The target is a carrier domain-containing protein from Burkholderiales, possibly just one domain of it.

Target sequence: MQISERLINVFSAVTQRDVTLDALRDKNLIETLGLNSVDALEVLIRVEGEFGIQIDDEDLSIDLVSSVDTLEQYIRNRLPAATA

The site is a mostly helical surface that mixes hydrophobic and charged side chains. The binder is a nanobody, numbered sequentially along its chain, and residues belong to it unless assigned to the target.

Starting nanobody: QVQLVESGGALVQPGGSLRLSCAASGFTIDNSLMRWYRQAPGKEREWVAGIFTPINAPKYEDSVKGRFTISRDDARNTVYLQMNSLKPEDTAVYYCAKFEFDEGGYLLTYWGQGTQVTVSS

The predicted pose of the binder on its target:
Amino acid sequence: MQISERLINVFSAVTQRDVTLDALRDKNLIETLGLNSVDALEVLIRVEGEFGIQIDDEDLSIDLVSSVDTLEQYIRNRLPAATA
Amino acid sequence: QVQLVESGGALVQPGGSLRLSCAASGFTIDNSLMRWYRQAPGKEREWVAGIFTPINAPKYEDSVKGRFTISRDDARNTVYLQMNSLKPEDTAVYYCAKFEFDEGGYLLTYWGQGTQVTVSS
């Protein structure tokens, strides 16, 4: 499954809504999904669990949750296979 | 005012157990990202365990998995770290932290004062 499809599952879990990639592409995720500050943390925590990564403390920011592309690129750079 | 007060640190023998407490005030732990960190002398602080309480999602650093357990008591507004099978390499000051985003979207971190754990024969 593609990173973007797995992210859609994370967003759906946080918002408890059916969400599509087309609805989120090129959009600000916070505004589009109506995320409060705890919701934004939940997205990041669920990303850690879903992809088996650790988000560094310095990278914890609302900007990381701002777009699908930003989040996908962060995940891609952190996946264990990226160094092999 | 957010405050975190750690307690329970002690001198223990290898293989021993301790339970650390992080008593919180100024917020309720049931809607928070709470983490334990530790710092040994001359080393950088490192993450040990965390729990995101809204979904009860504990997570552990690899070297402590199976030995440490993070838990919560919402009625006492306290997070615990149960440490079993302690090793000399676990010797450190242990810190509790709370993470949140402020209104501007910047990360705020609140730290406790720390509690000393020493594992030595």

All structures and binding outcomes here are computed predictions, with no experiments behind them. Each step modifies the reference, meaning the best design so far.

## Step 1: Position 105

In CDR3, p.Gly105Val replaces a glycine that shares a backbone hydrogen bond with target Ile62. It yields a binder predicted to grip less firmly than the reference. Valine only grazes Ile62, and the bond disappears, perhaps because it depends on glycine's flexibility. The edit is dropped.

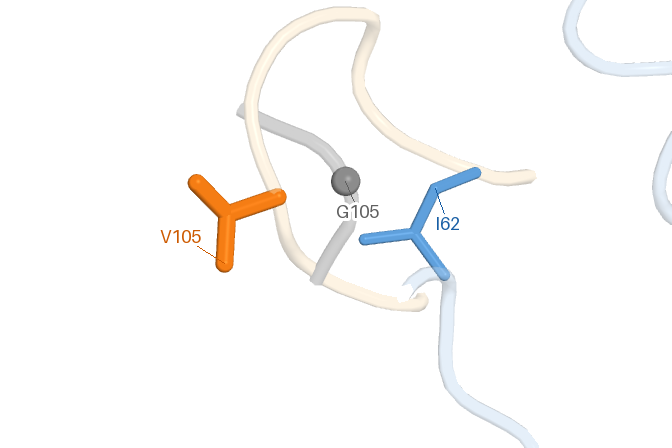
The p.Gly105Val edit beside target Ile62, with the old side chain gray, the new orange and the target blue. In every panel, a dashed line is a polar contact in that particular model; some don't hold up in repeat predictions, and the text doesn't count them.

## Step 2: Positions 31 and 99

The edits are p.Asn31Ala in CDR1 and p.Phe99Val in CDR3. Asn31 rests against target Val38, and Phe99 against target Asp57 and Leu60. With both applied, predicted binding is enhanced. Ala31 merely brushes target Val38, and Val99 target Leu41, so the contacts do not explain the gain. Both edits enter the reference.

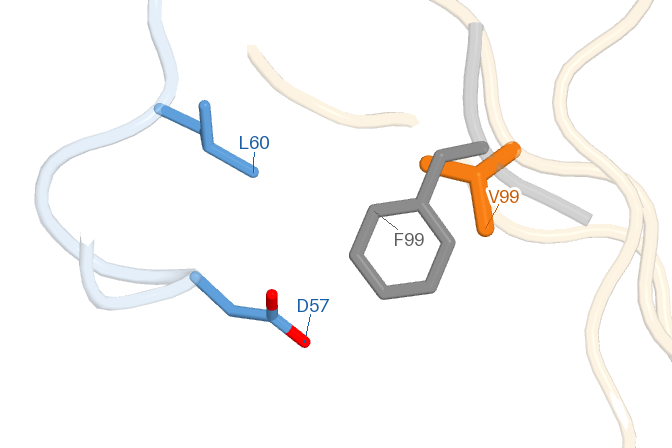
The p.Phe99Val edit with target Asp57 and Leu60.

## Step 3: Position 58

In CDR2, p.Pro58Lys changes a residue with no stable target contact. Against the reference, this variant's computed binding is judged better. Lysine makes no lasting contact either, so the benefit may be indirect, through releasing proline's backbone constraint. The edit is kept.

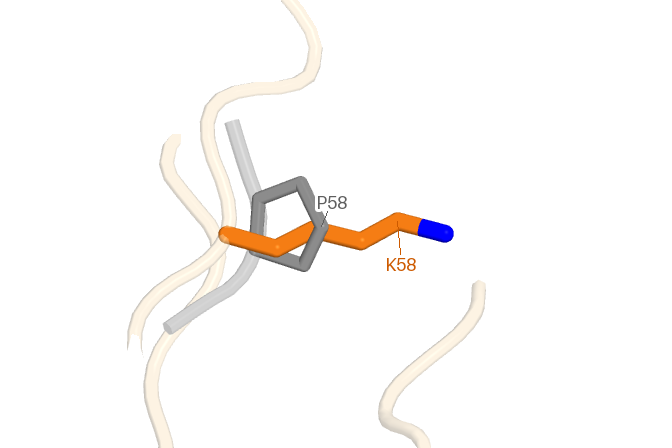
The p.Pro58Lys edit, with no target residue close enough to draw.

## Step 4: Positions 34 and 107

Here p.Met34Tyr alters a noncontacting CDR1 residue, while p.Leu107Ile alters a CDR3 residue touching target Asp57 and Leu60. Placed in the reference, they shift modelled binding unfavorably. Ile107 retains only the Leu60 contact. Its different branching or tyrosine's bulk could be responsible, and neither edit is kept.

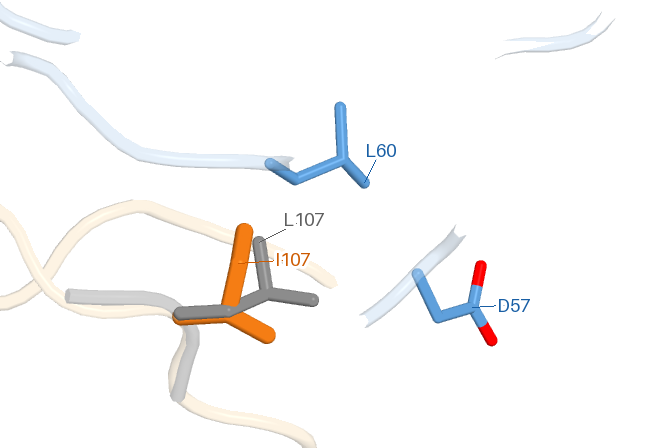
The p.Leu107Ile edit with target Asp57 and Leu60.

## Step 5: Position 35

In CDR1, p.Arg35Trp replaces an arginine salt-bridged to target Asp57. Grafting it onto the reference loosens the predicted grip. Tryptophan lies against target Asp57 and Leu60 but offers the acid no positive charge, which probably explains the loss. Arg35 stays.

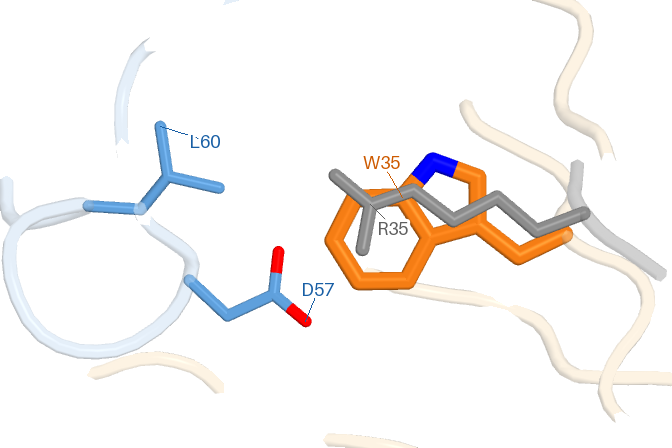
The p.Arg35Trp edit with target Asp57 and Leu60.

## Step 6: Positions 33 and 35

The CDR1 edits p.Leu33Ile and p.Arg35Tyr change residues that meet target Leu41 and Asp57, respectively. The computed verdict is strongly unfavorable. No reliable bound arrangement emerges, so new contacts cannot be described. Losing arginine's charge may again contribute, though the isoleucine's share is unknown. Both are discarded.

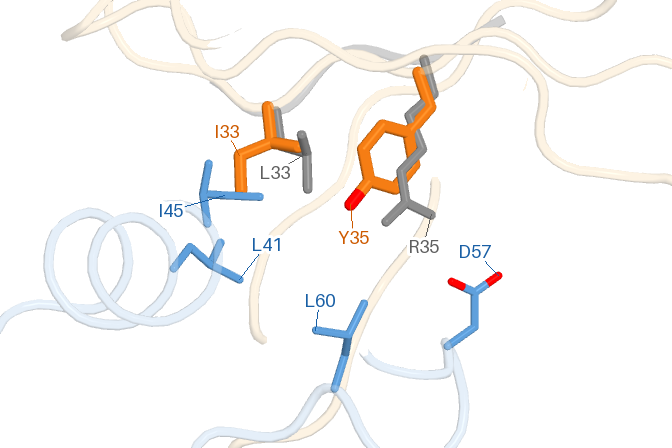
The p.Leu33Ile and p.Arg35Tyr edits with target Leu41, Ile45, Asp57 and Leu60.

## Step 7: Positions 100 and 105

In CDR3, p.Glu100Thr changes a residue grazing target Leu41, and p.Gly105Phe changes the backbone partner of target Ile62. The resulting binder is expected to hold less firmly than the reference. Thr100 still grazes Leu41, while Phe105 spreads across target Ile30, Asn36, Ser37, Ala40 and Ile62. That added surface may not repay the lost backbone bond. Neither edit is retained.

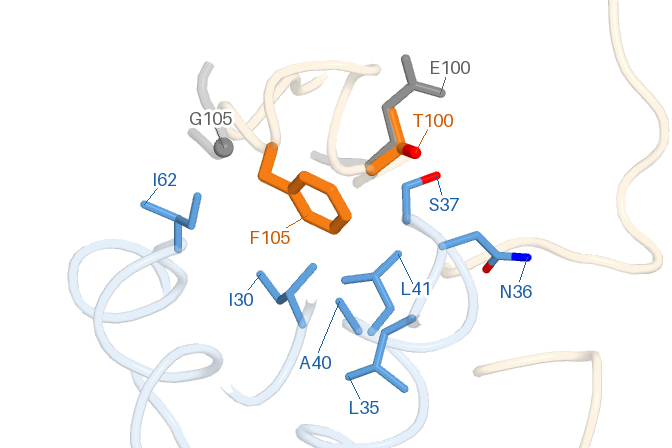
The p.Gly105Phe and p.Glu100Thr edits among target residues including Ser37, Ala40, Leu41 and Ile62.

## Step 8: Positions 32 and 106

Next come p.Ser32Ala in CDR1 and p.Tyr106Gly in CDR3, where neither original residue steadily touches the target. With these applied, binding is predicted to strengthen. The replacements also lack steady contacts, but Phe101 trades target Leu44 for target Ser37, suggesting that CDR3 settles differently. Both join the reference, their separate contributions unknown.

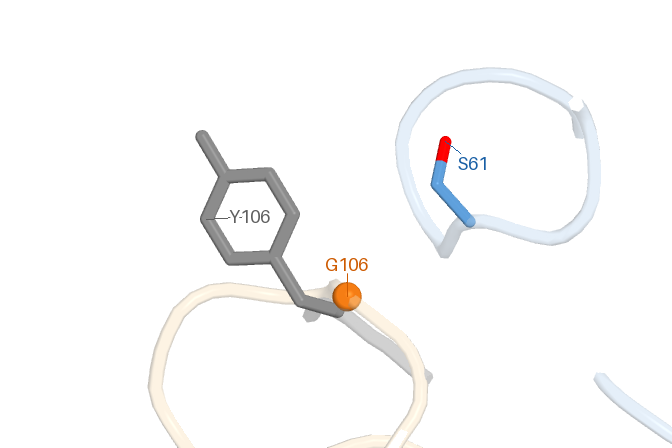
The p.Tyr106Gly edit near target Ser61.

## Step 9: Positions 55 and 107

This step pairs p.Ile55Met with p.Leu107Gly. Ile55, in CDR2, touches target Glu42 and Arg46, and Leu107 touches target Asp57 and Leu60. The variant's modelled binding is judged worse than the reference's. Methionine keeps the same partners, whereas glycine exchanges side-chain packing for a backbone hydrogen bond to target Leu60. Losing leucine's hydrophobic surface is a plausible cause. Both are dropped.

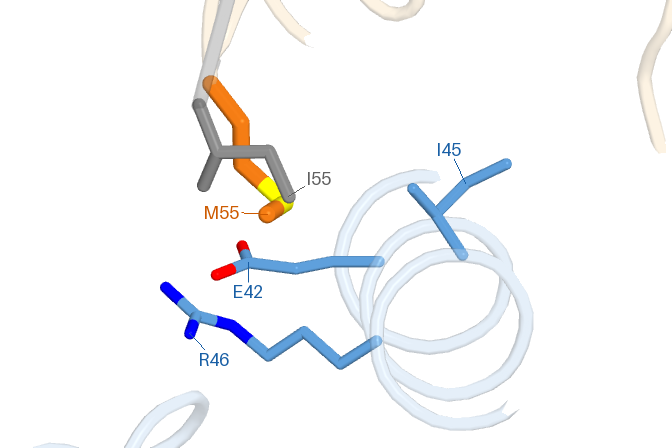
The p.Ile55Met edit with target Glu42, Ile45 and Arg46.

## Step 10: Positions 54 and 101

Here p.Pro54Ala changes a CDR2 residue skimming target Val38, and p.Phe101Val removes a CDR3 ring contacting target Ser37, Ala40, Leu41, Ser61 and Ile62. In the reference, they shift predicted binding sharply downward. Val101 reaches only target Leu41 and Ile62, while Ala54 and Phe52 lose target Val38. Valine is probably too small, although the proline change may also matter. Neither is kept.

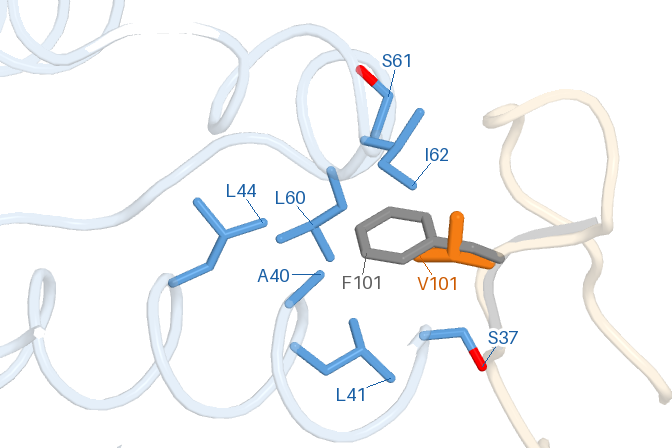
The p.Phe101Val edit among target residues including Ser37, Ala40, Leu41, Ser61 and Ile62.

## Step 11: Positions 55 and 105

The edits p.Ile55Tyr and p.Gly105Trp replace the isoleucine against target Glu42 and Arg46 and the glycine bonded to target Ile62. Grafting them in greatly loosens the computed grip. Tyr55 adds a hydrogen bond to target Arg46's backbone. Trp105 packs broadly but forfeits the backbone bond, and Phe101 loses target Ser37 and Ile62, suggesting crowding. The reference stands.

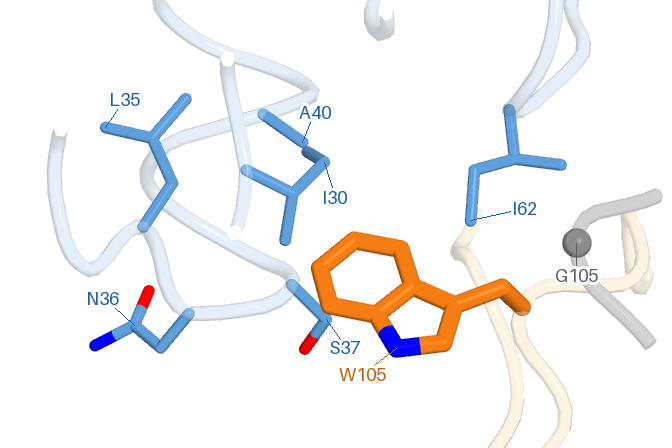
The p.Gly105Trp edit among target residues including Ile30, Asn36, Ser37, Ala40 and Ile62.

## Step 12: Positions 57 and 105

In CDR2, p.Ala57Phe enlarges a residue lightly touching target Ile45, while p.Gly105Tyr replaces the backbone partner of target Ile62. The predicted verdict is heavily unfavorable. Phe57 meets target Ile45 and Gly49, and Tyr105 leans on Ile62 without the hydrogen bond, a likely cost. Both are set aside.

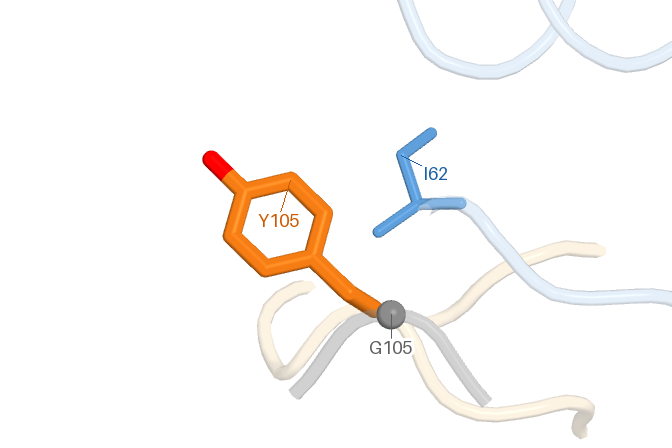
The p.Gly105Tyr edit beside target Ile62.

## Step 13: Position 57

Now p.Ala57Phe alone replaces the alanine skimming target Ile45. This yields a binder predicted to grip less firmly than the reference. The ring again meets target Ile45 and Gly49, while Phe101 loses target Ser37, so its bulk may nudge the binder aside. The larger loss in step 12 implies that Tyr105 adds its own penalty. Ala57 stays.

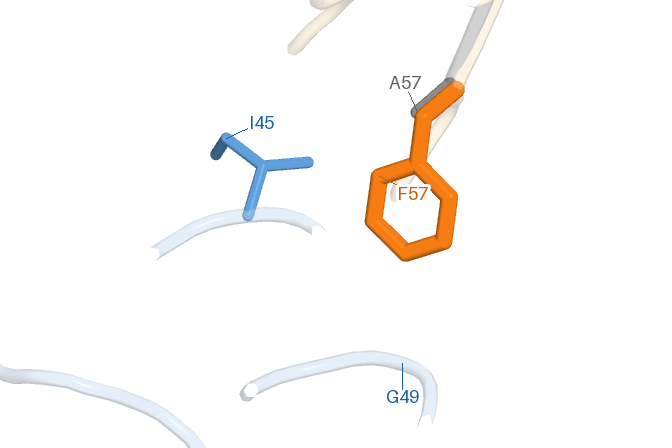
The p.Ala57Phe edit with target Ile45 and Gly49.

## Step 14: Positions 30 and 104

The edits p.Asp30Ser in CDR1 and p.Gly104Asp in CDR3 affect residues without persistent target contacts. With both applied, binding is expected to be roughly maintained. Neither replacement engages the target, which may explain the tolerance. The reference is unchanged.

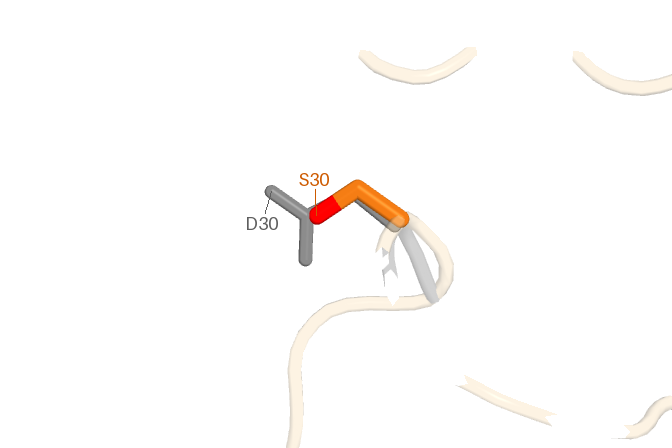
The p.Asp30Ser edit, with no target residue near enough to draw.

## Step 15: Position 105

On its own, p.Gly105Phe replaces the glycine hydrogen-bonded to target Ile62. Compared with the reference, its computed binding is judged worse. The ring only brushes target Ser61 and Ile62. As with every replacement tried here, the backbone bond vanishes, making that the likeliest cause. Gly105 stays.

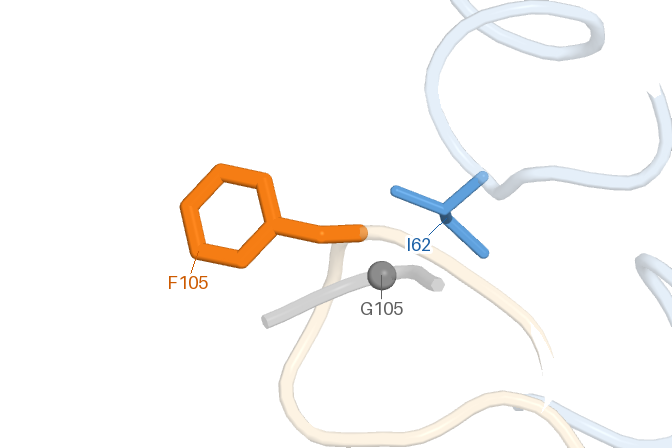
The p.Gly105Phe edit beside target Ile62.

## Step 16: Positions 34 and 106

Here p.Met34Leu accompanies p.Gly106Tyr, which restores the starting tyrosine. Neither outgoing residue steadily contacts the target. Placed in the reference, the pair shifts predicted binding unfavorably. The new residues make no steady contacts, but Phe101 returns from target Ser37 to target Leu44. This reversal of step 8 suggests that position 106 influences the ring's placement, though Leu34 may share in the loss. Both are dropped.

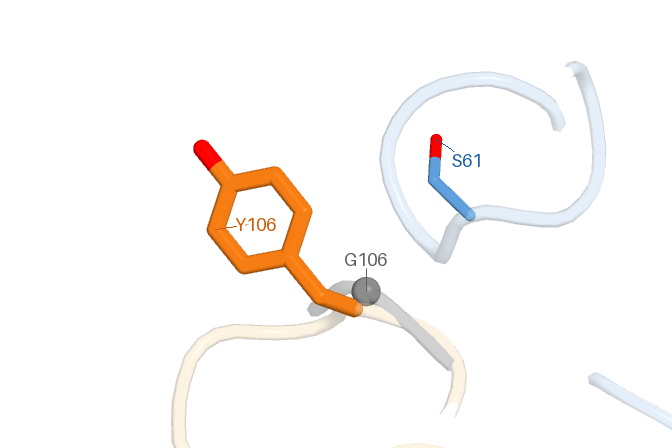
The p.Gly106Tyr edit near target Ser61.

## What the predictions favor

The best design carries p.Asn31Ala, p.Ser32Ala, p.Pro58Lys, p.Phe99Val and p.Tyr106Gly. It is predicted to bind far better than the start, with a confidently modelled interface.

Final nanobody: QVQLVESGGALVQPGGSLRLSCAASGFTIDAALMRWYRQAPGKEREWVAGIFTPINAKKYEDSVKGRFTISRDDARNTVYLQMNSLKPEDTAVYYCAKVEFDEGGGLLTYWGQGTQVTVSS

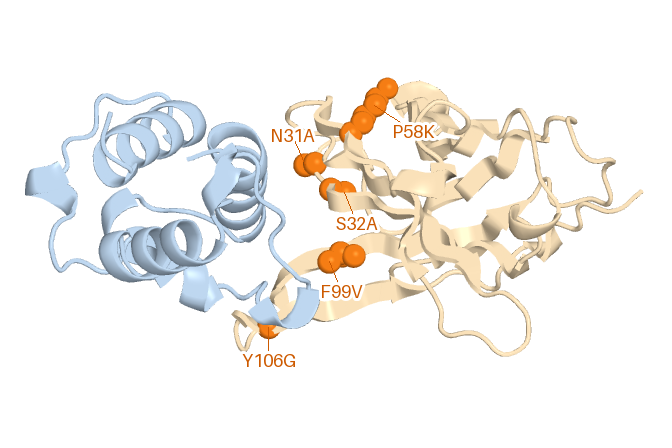
The final complex, with the target pale blue, the binder pale orange and side chains that differ from the start as orange spheres.

The predictions favor a hydrophobic center: Leu33 on target Leu41, the Phe52 ring across target Val38, Leu41, Glu42 and Ile45, and the Phe101 ring spanning target Ser37, Ala40, Leu41, Ser61 and Ile62. Aliphatic side chains extend it, with Ile55 against target Glu42 and Arg46, and Leu107 against target Asp57 and Leu60. Positive charges at Arg35 and Lys59 pair with target Asp57 and Glu48, respectively, and Gly105 supplies the backbone bond to target Ile62.

The predicted gains come from edits around these anchors, mostly toward smaller side chains, and extra contact alone is a poor guide. The predictions argue against replacing Gly105, exchanging Arg35 for an aromatic residue or putting a large ring at position 57. Less directly, through paired edits, they also discourage shrinking Phe101 or Leu107.